Target, a MoaD/ThiS family protein from a Candidatus Bathyarchaeota archaeon: MEIKVRYFTTLRELAQCVEEEFKLEDDICLEDLIEIIVSKYGDEARRYLYTDENQRIIDPSVRFLINGKDSKVIQGLKTKLKDGDTIAIIPPIGGG

Starting antibody Fv: VH: QVQLVQSGAEVKKPGSSVKVSCKASGGNYTLTDASWVRQAPGQGLEWMGGILIDAGLTNYAQKFQGRVTITADESSAYMELSSLRSEDTAVYYCATIDPHTFFDFFAYWGQGTLVTVSS VL: DIQMTQSPSTLSASVGDRVTITCRASQNVARNLAWYQQKPGKAPNLLIYKATSLYTGVPSRFSGSGSGTEFTLTISSLQPDDLATYYCQQLLETTTFGQGTKVEVK

The two are predicted to dock like this:
């Protein structure tokens, strides 16, 4: 499946792009996508997205919108992704 | 390296509105975000709201919801506060992140704009 | 809203003293905390971000510690240039500042 990710502020600087497409296997959840992004962009992305790097606990200050909807009102980090989904990674400065 | 330059001081009457501007300059900087923080005389810092510019997403402190409007373009941010009262007399700051820290804390601040509301 | 409580409100110290300022959050903010210095008539300056990281150009006598709900800013040897008001800030979903700690010289 193909997923589009939109970056803002800090992650945009790390990724050096506004948005990026990922070609992923089927049956991938949001949590899996976050680890894929962290693995691609390294330690600074890990420090930004996780509160505890050893336990991979997502930092609660970062929000994830799936097709404009807050992931928390779907299935949170366990939300399964679909072909053509757009994921926006929102810093705490902006609203939802 | 980024400089935020704000519009000049204003004197306003109760019930009116004020719009403060904040312009980014220096280097090849594109403004990605802005927050507005005010400080009444002798008081602490109070966050009013912020904007994520490309997404057009705003977040306002509950105290200011309904009275504040924050807008922006790539080089400038604006804050408009309506229905002014004497307790809105304060210095108003704009602030933005330094993306090289890789975190979203306020590294760059404008010089501040004094807004005086007097009857 | 997350309440940020600083202590003390005012602190008197001599040049060379070790100064400690604390900040308590009403709920767990993880490491989403910054410290700012503000001198009279000036905008705040970022000192510490993400609870413990020293911002570029800030003297090494400044340090931050803590996570969750309790945080500390330490100045290892107070200098005359460090006379200011210090604020903590949480940045979880919205942001709030502590009420400030004014540092004065004896």
């Amino acid at each position: 499946m193909e997923i589009k990710v939109r970056y803002f502020t800090t992650l945009r600087e790390l990724a050096q792009c506004v948005e990026e497409e990922f070609k992923l296997e089927d049956d991938i959840c949001l949590e899996d996508l976050i680890e894929i992004i962290v693995s691609k962009y390294g330690d600074e992305a890990r420090r930004y997205l996780y509160t505890d790097e050893n336990q991979r606990i997502i930092d609660p200050s970062v929000r994830f919108l799936i097709n404009g909807k807050d992931s928390k009102v779907i299935q949170g980090l366990k939300t399964k992704l679909k072909d053509g989904d757009t994921i926006a990674i929102i810093p705490p400065i902006g609203g939802g | 390296q980024v400089q935020l330059v704000q519009s000049g001081a204003e004197v306003k009457k109760p019930g009116s509105s004020v719009k403060v501007s904040c312009k980014a300059s220096g280097g090849n900087y594109t403004l990605t975000d802005a927050s507005w923080v005010r400080q009444a005389p002798g008081q602490g810092l109070e966050w009013m709201g912020g904007i994520l510019i490309d997404a057009g997403l705003t977040n306002y402190a509950q105290k200011f919801q309904g009275r504040v409007t924050i807008t922006a373009d790539e080089s400038s941010a604006y804050m408009e506060l309506s229905s002014l009262r004497s307790e809105d007399t304060a210095v108003y700051y704009c602030a933005t992140i330094d993306p090289h820290t890789f975190f979203d804390f306020f590294a760059y601040w404008g010089q501040g704009t004094l807004v005086t509301v007097s009857s | 809203d997350i309440q940020m409580t600083q202590s003390p409100s005012t602190l008197s110290a001599s040049v060379g003293d070790r100064v400690t300022i604390t900040c308590r959050a009403s709920q767990n903010v993880a490491r989403n905390l910054a410290w700012y210095q503000q001198k009279p008539g000036k905008a705040p300056n970022l000192l510490i971000y993400k609870a413990t990281s020293l911002y570029t150009g800030v003297p090494s006598r400044f340090s931050g510690s803590g996570s969750g709900t309790e945080f500390t800013l330490t100045i290892s040897s107070l200098q005359p240039d460090d006379l200011a008001t210090y604020y903590c800030q949480q940045l979880l979903e919205t942001t709030t500042f502590g009420q400030g700690t004014k540092v004065e010289v004896k």

The site combines the target's F8–L14 stretch, a helix bearing E44, R47 and Y48, loop residues T51 and D59–S61, and the C-terminal I90–G96 segment. Heavy-chain CDR-H2 covers F8, R12 and I90, CDR-H3 lies against T9, T10 and the helices, and the light chain meets the loops and P92. Antibody numbering runs sequentially along each chain.

All structures and binding effects here are inferred by computation, not observed. Each trial is compared with the baseline, the best design so far.

Trial 1 makes heavy-chain T58P and light-chain S53N, with a neutral predicted influence on binding. Heavy-chain T58 only grazes target G95, whereas the proline forms a backbone hydrogen bond with it. Neighbouring L57 also bonds to G95 but leaves target I90, so gains and losses may cancel. Light-chain position 53 has no lasting contact either way. The baseline stays.

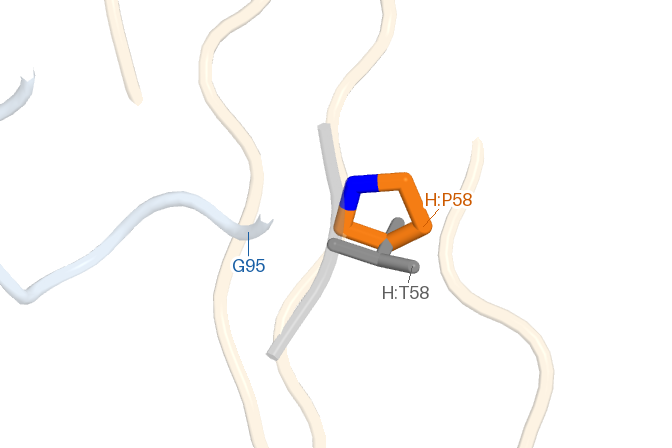
Heavy-chain T58P beside target G95, with the old side chain gray, the new one orange and target residues blue. Dashes in these pictures mark polar contacts in a single prediction; the text follows the consensus of the predictions, so the two can differ.

When trial 2 introduces heavy-chain D54G and D104Y, predicted binding declines. Glycine gives up D54's packing on target F8 and its salt bridge with R12. Tyrosine trades D104's hydrogen bonds to target T9, T10 and Y48 for packing on T9 and P91–I93. A carboxylate suits that cluster of hydroxyls, but either loss could explain the result. Neither substitution is kept.

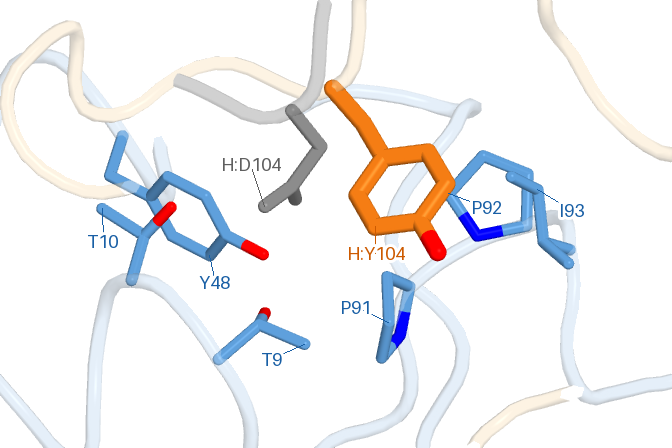
Heavy-chain D104Y with target T9, T10, Y48 and P91–I93.

With heavy-chain D104N and light-chain L91K in trial 3, the modelled hold on the target loosens. Asparagine keeps the bond to target Y48 but loses those to T9 and T10. Lysine still packs on target P92 and adds bonds to the tail's backbone, and the pose shifts. The extra tail contacts apparently fail to compensate, and the pair is dropped.

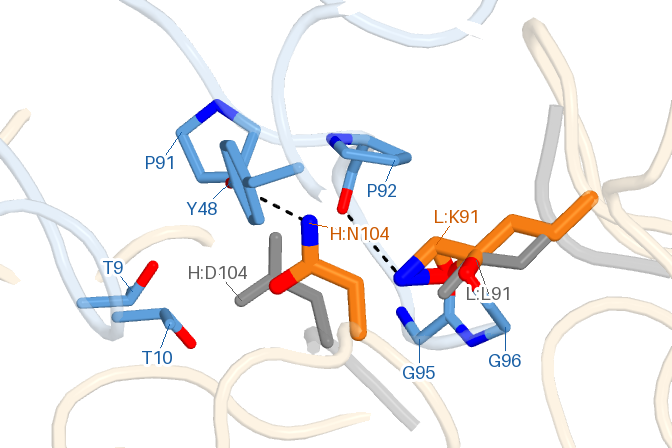
Heavy-chain D104N and light-chain L91K with target T9, T10, Y48, P92, G95 and G96.

Trial 4's variant, heavy-chain G50F, A55P, F102Y and D104Y, is predicted to be far less able to bind. Phenylalanine fills space beside target I93 and G94 that glycine left open. Proline keeps the contact with target F8, the tyrosine at 102 loses E13, and position 104 again forfeits its hydrogen bonds. Crowding of the tail and those missing bonds are both plausible causes. All four are discarded.

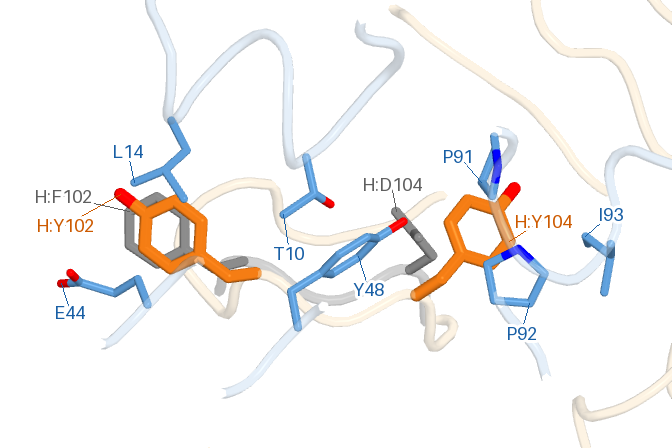
Heavy-chain D104Y and F102Y with target T10, L14, E44, Y48 and P91–I93.

Trial 5's light-chain L91Q and L92V are expected to strengthen the complex. Glutamine packs on target P92 as leucine did. Valine keeps target P60 and releases S61, while light-chain A30 now reaches P60 too. The shorter side chain may let the light chain settle around that proline, though the pair's effects cannot be separated. This becomes the baseline.

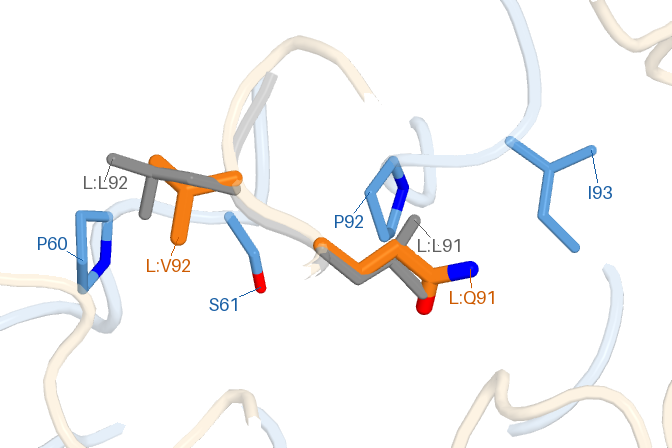
Light-chain L92V and L91Q with target P60, S61, P92 and I93.

In trial 6, heavy-chain G50Y and F102I probably leave the binder binding far less tightly, as modelled. Tyrosine presses on target I93 and G94, and heavy-chain N59 loses G94 and G95, suggesting a displaced tail. Isoleucine retains target E44 but not E13 or L14, and the backbone bond from heavy-chain F103 to target T10 disappears. The baseline stands.

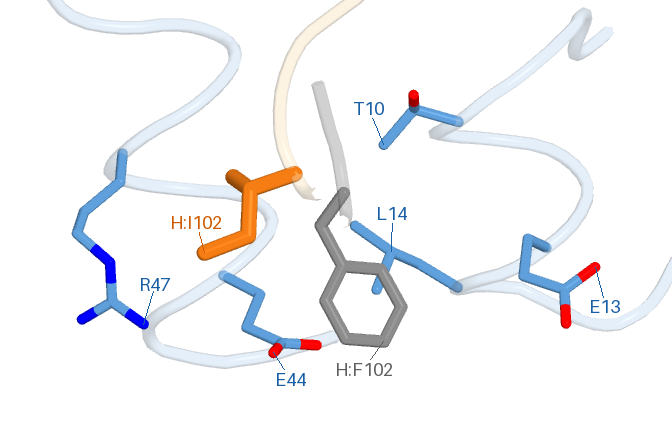
Heavy-chain F102I with target T10, E13, L14, E44 and R47.

Trial 7 combines heavy-chain G50Q, L52S, N59T and D104Q, which strongly disfavor predicted binding. No reliable pose emerges, so only the old contacts can guide us. L52 packed on target F8, I90 and P91, a hydrophobic patch that serine would cover poorly. G50 and N59 bordered the tail, and D104 bonded to target T9, T10 and Y48. The set is rejected.

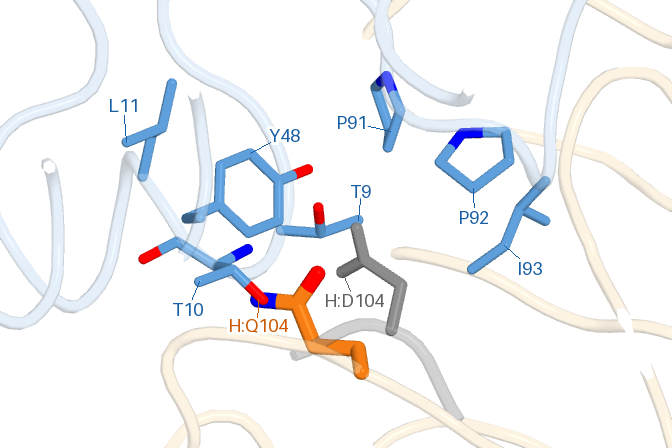
Heavy-chain D104Q laid onto the baseline pose, with target T9, T10, Y48 and P91–I93.

When heavy-chain L52Y, F102Y and F103G enter with light-chain K50D in trial 8, computed binding drops sharply. Again the pose is too uncertain to read. Tyrosine may be too large for L52's place, glycine removes the ring that lay on target R47 and Y48, and aspartate puts a negative charge where lysine paired with target D59. None carries forward.

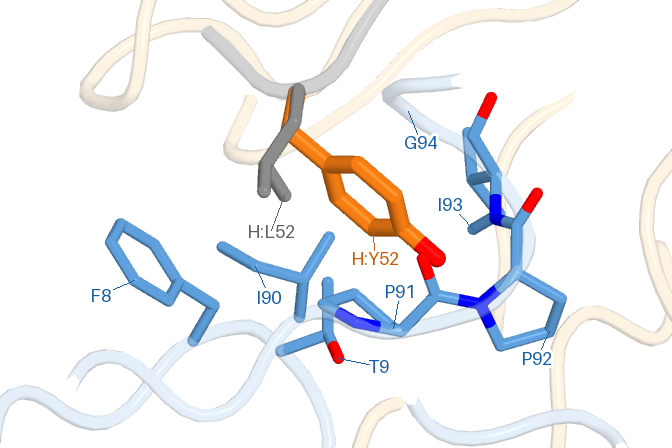
Heavy-chain L52Y overlaid on the baseline pose, with target F8, T9 and I90–G94.

With trial 9's heavy-chain G50I and light-chain V92N, the predicted grip loosens greatly. Isoleucine occupies the gap beside target I93 and G94, while heavy-chain L52 loses I90 and N59 loses G95. Asparagine only brushes target P60, and light-chain A30 lets go of it too. Tail crowding and poorer proline packing could both contribute. The baseline is unchanged.

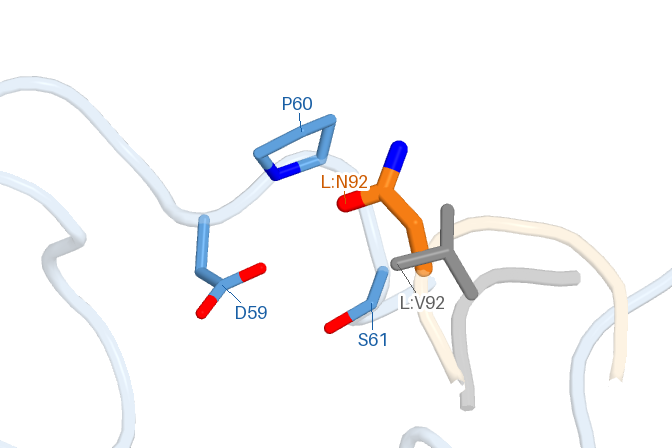
Light-chain V92N with target D59, P60 and S61.

The heavy-chain F102V and light-chain Q91I variant of trial 10 is predicted to bind about as well as the baseline. Valine loses the ring's packing on target E13, L14 and E44, while isoleucine keeps light-chain position 91 on target P92. Unless the two offset each other, the ring is dispensable, which makes G50Y the likelier culprit in trial 6. Neither is adopted.

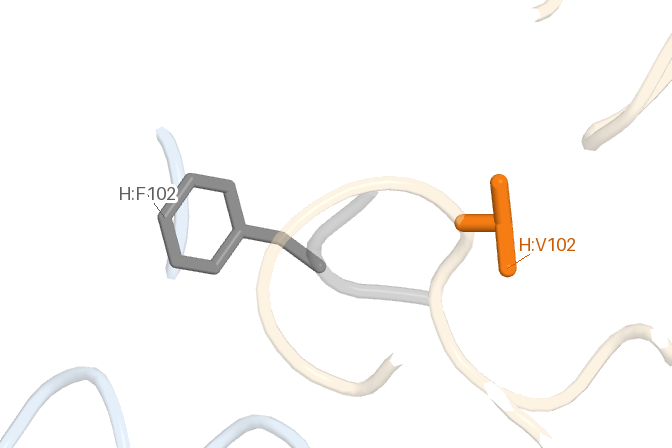
Heavy-chain F102V, with the old binder laid onto the new pose and no target residue close enough to draw.

For trial 11, heavy-chain F103S and light-chain V29I should, by prediction, strengthen the complex. Serine abandons the packing on target R47 and Y48 but preserves the backbone bond to T10. Heavy-chain F102 regains target T10, and L57 picks up G94. Light-chain position 29 has no stable contact before or after. Less bulk may let CDR-H3 seat better, but the contacts do not settle it. Both join the baseline.

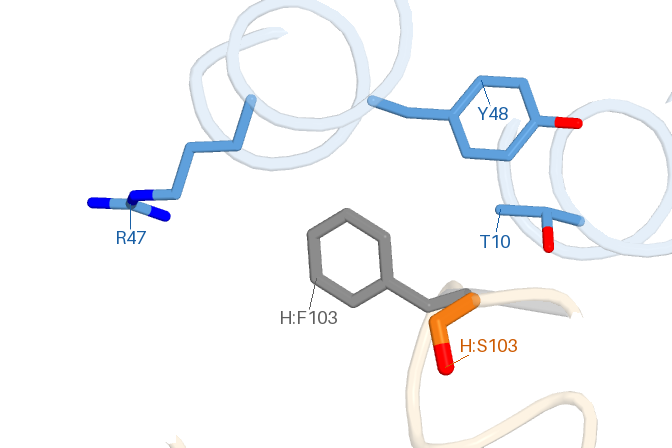
Heavy-chain F103S with target T10, R47 and Y48.

Trial 12 restores the starting leucines through light-chain Q91L and V92L, and predicted binding is weaker. Position 91 stays on target P92, the leucine at 92 spans P60 and S61 again, and light-chain A30 loses P60. This mirrors trial 5 and supports keeping the glutamine–valine pair, which remains.

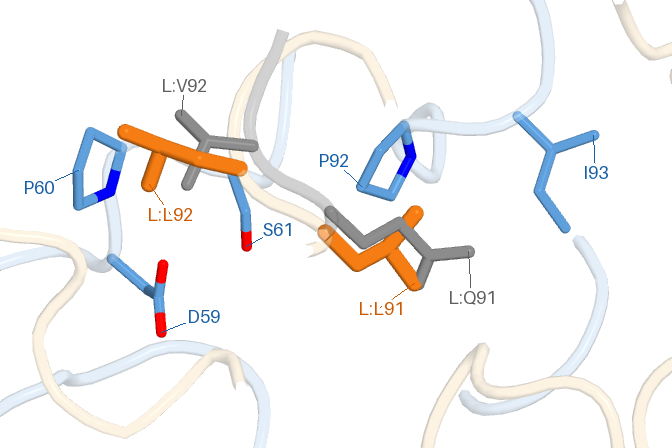
Light-chain V92L and Q91L with target D59–S61, P92 and I93.

Heavy-chain S35T, L52F and I97T, together with light-chain K50G, strongly disfavor modelled binding in trial 13. There is no trustworthy pose. In the baseline, heavy-chain S35 grazes target I93, L52 covers F8, I90 and P91, and I97 packs on T9. Light-chain K50 now only skims target R47. Replacing L52 is again a suspect, though unproven, and the baseline is retained.

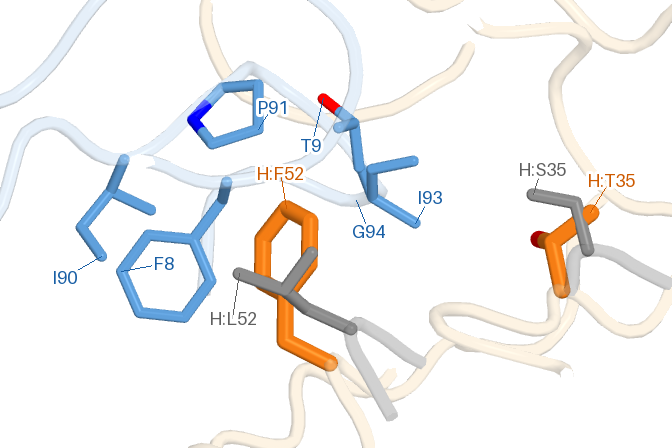
Heavy-chain L52F and S35T with target F8, T9, I90, P91, I93 and G94.

When trial 14 adds heavy-chain D33T, P99V and F102Y plus light-chain L33V, predicted binding improves. Threonine removes a charge that sat against hydrophobic target I93, and itself just brushes T9. Heavy-chain V99 keeps target E13 and adds packing on T9. Tyrosine holds target T10, L14 and E44 but loses E13, and light-chain position 33 stays out of contact. Heavy-chain D104 loses its bond to target T10, so that one seems expendable.

No single substitution can take the credit, but F102Y, also present in trials 4 and 8, is evidently tolerable here. All four enter the baseline.

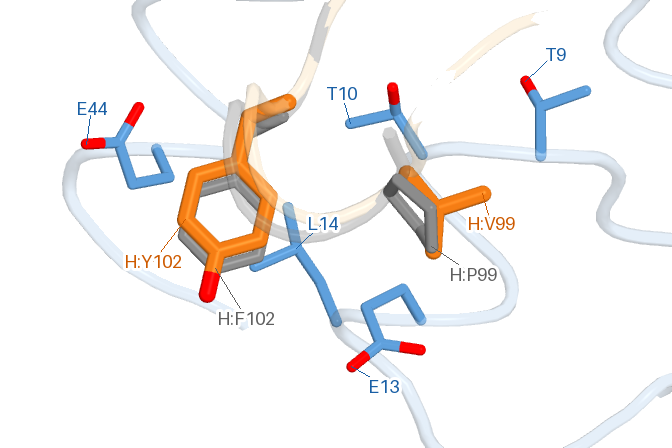
Heavy-chain F102Y and P99V with target T9, T10, E13, L14 and E44.

With heavy-chain L52G and N59R in trial 15, the computed hold becomes much looser. Glycine vacates the target's F8, I90 and P91 patch. Arginine swaps asparagine's bond to the backbone of target G95 for one to P92, and brings its positive charge near target R63. Lost packing and repulsion are both credible explanations. The pair is set aside.

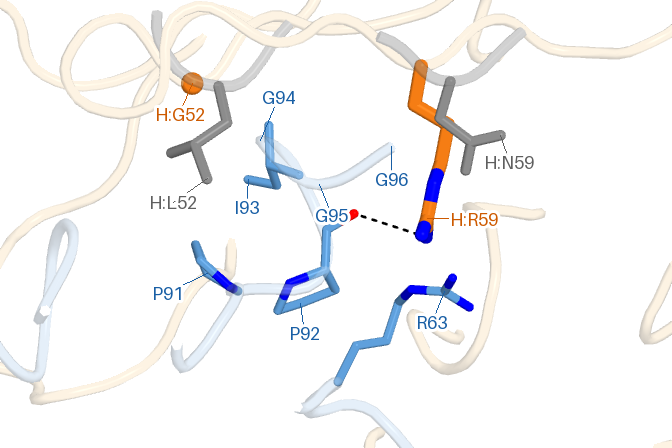
Heavy-chain N59R and L52G with target R63 and P91–G96.

Trial 16's variant, heavy-chain T58V and D104T with light-chain K50N and Q91Y, is expected to bind far less well. Threonine keeps packing on target P92 but loses the aspartate's bonds to T9 and Y48. Tyrosine only grazes target S61 and P92, where glutamine packed on P92. Heavy-chain position 58 and light-chain position 50 had little or no contact to lose. A new salt bridge from light-chain R31 to target D59 does not rescue the design, so the baseline stays.

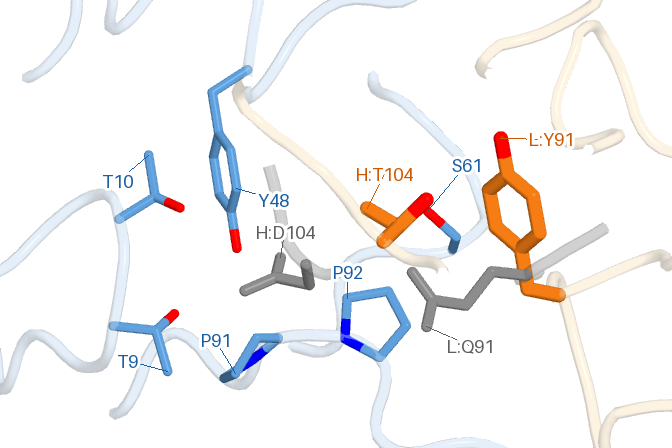
Heavy-chain D104T and light-chain Q91Y with target T9, T10, Y48, S61, P91 and P92.

The best design is that of trial 14, with a confidently modelled interface and predicted binding far better than the start. It carries heavy-chain D33T, P99V, F102Y and F103S, and light-chain V29I, L33V, L91Q and L92V.

Final design: VH: QVQLVQSGAEVKKPGSSVKVSCKASGGNYTLTTASWVRQAPGQGLEWMGGILIDAGLTNYAQKFQGRVTITADESSAYMELSSLRSEDTAVYYCATIDVHTYSDFFAYWGQGTLVTVSS VL: DIQMTQSPSTLSASVGDRVTITCRASQNIARNVAWYQQKPGKAPNLLIYKATSLYTGVPSRFSGSGSGTEFTLTISSLQPDDLATYYCQQQVETTTFGQGTKVEVK

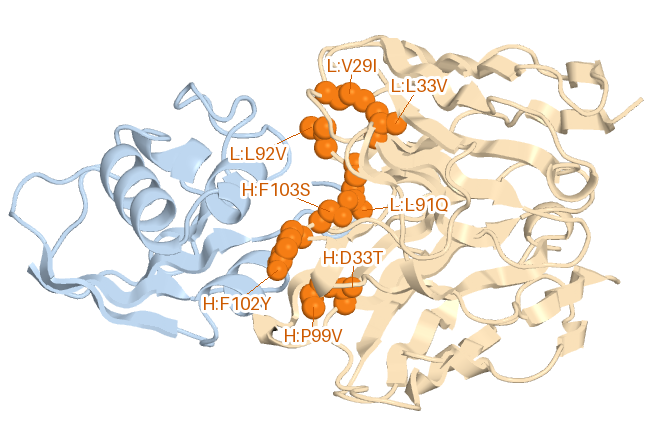
The final complex, with the target pale blue, the binder pale orange and side chains that differ from the start as orange spheres.

The predictions favor a heavy chain with leucine at 52 on the target's F8, I90 and P91 patch, aspartate at 104 bonding to target T9 and Y48, and glycine at 50 leaving room for the tail. Every variant replacing one of these fares worse, though always alongside other substitutions. The favored design also keeps heavy-chain D54 paired with target R12, N59 on the G95 backbone, and branched hydrophobic residues at 97 and 99 against T9. Heavy-chain position 102 appears permissive, and serine suffices at 103, whose backbone bonds to target T10.

On the light chain, the predictions favor compact valine at 92 against target P60, paired with glutamine at 91 on P92, where isoleucine also seems tolerated. They argue against filling the gap beside target I93 and G94, placing positive charge near R63, or trading the heavy-chain aspartate's hydrogen bonds for more packing.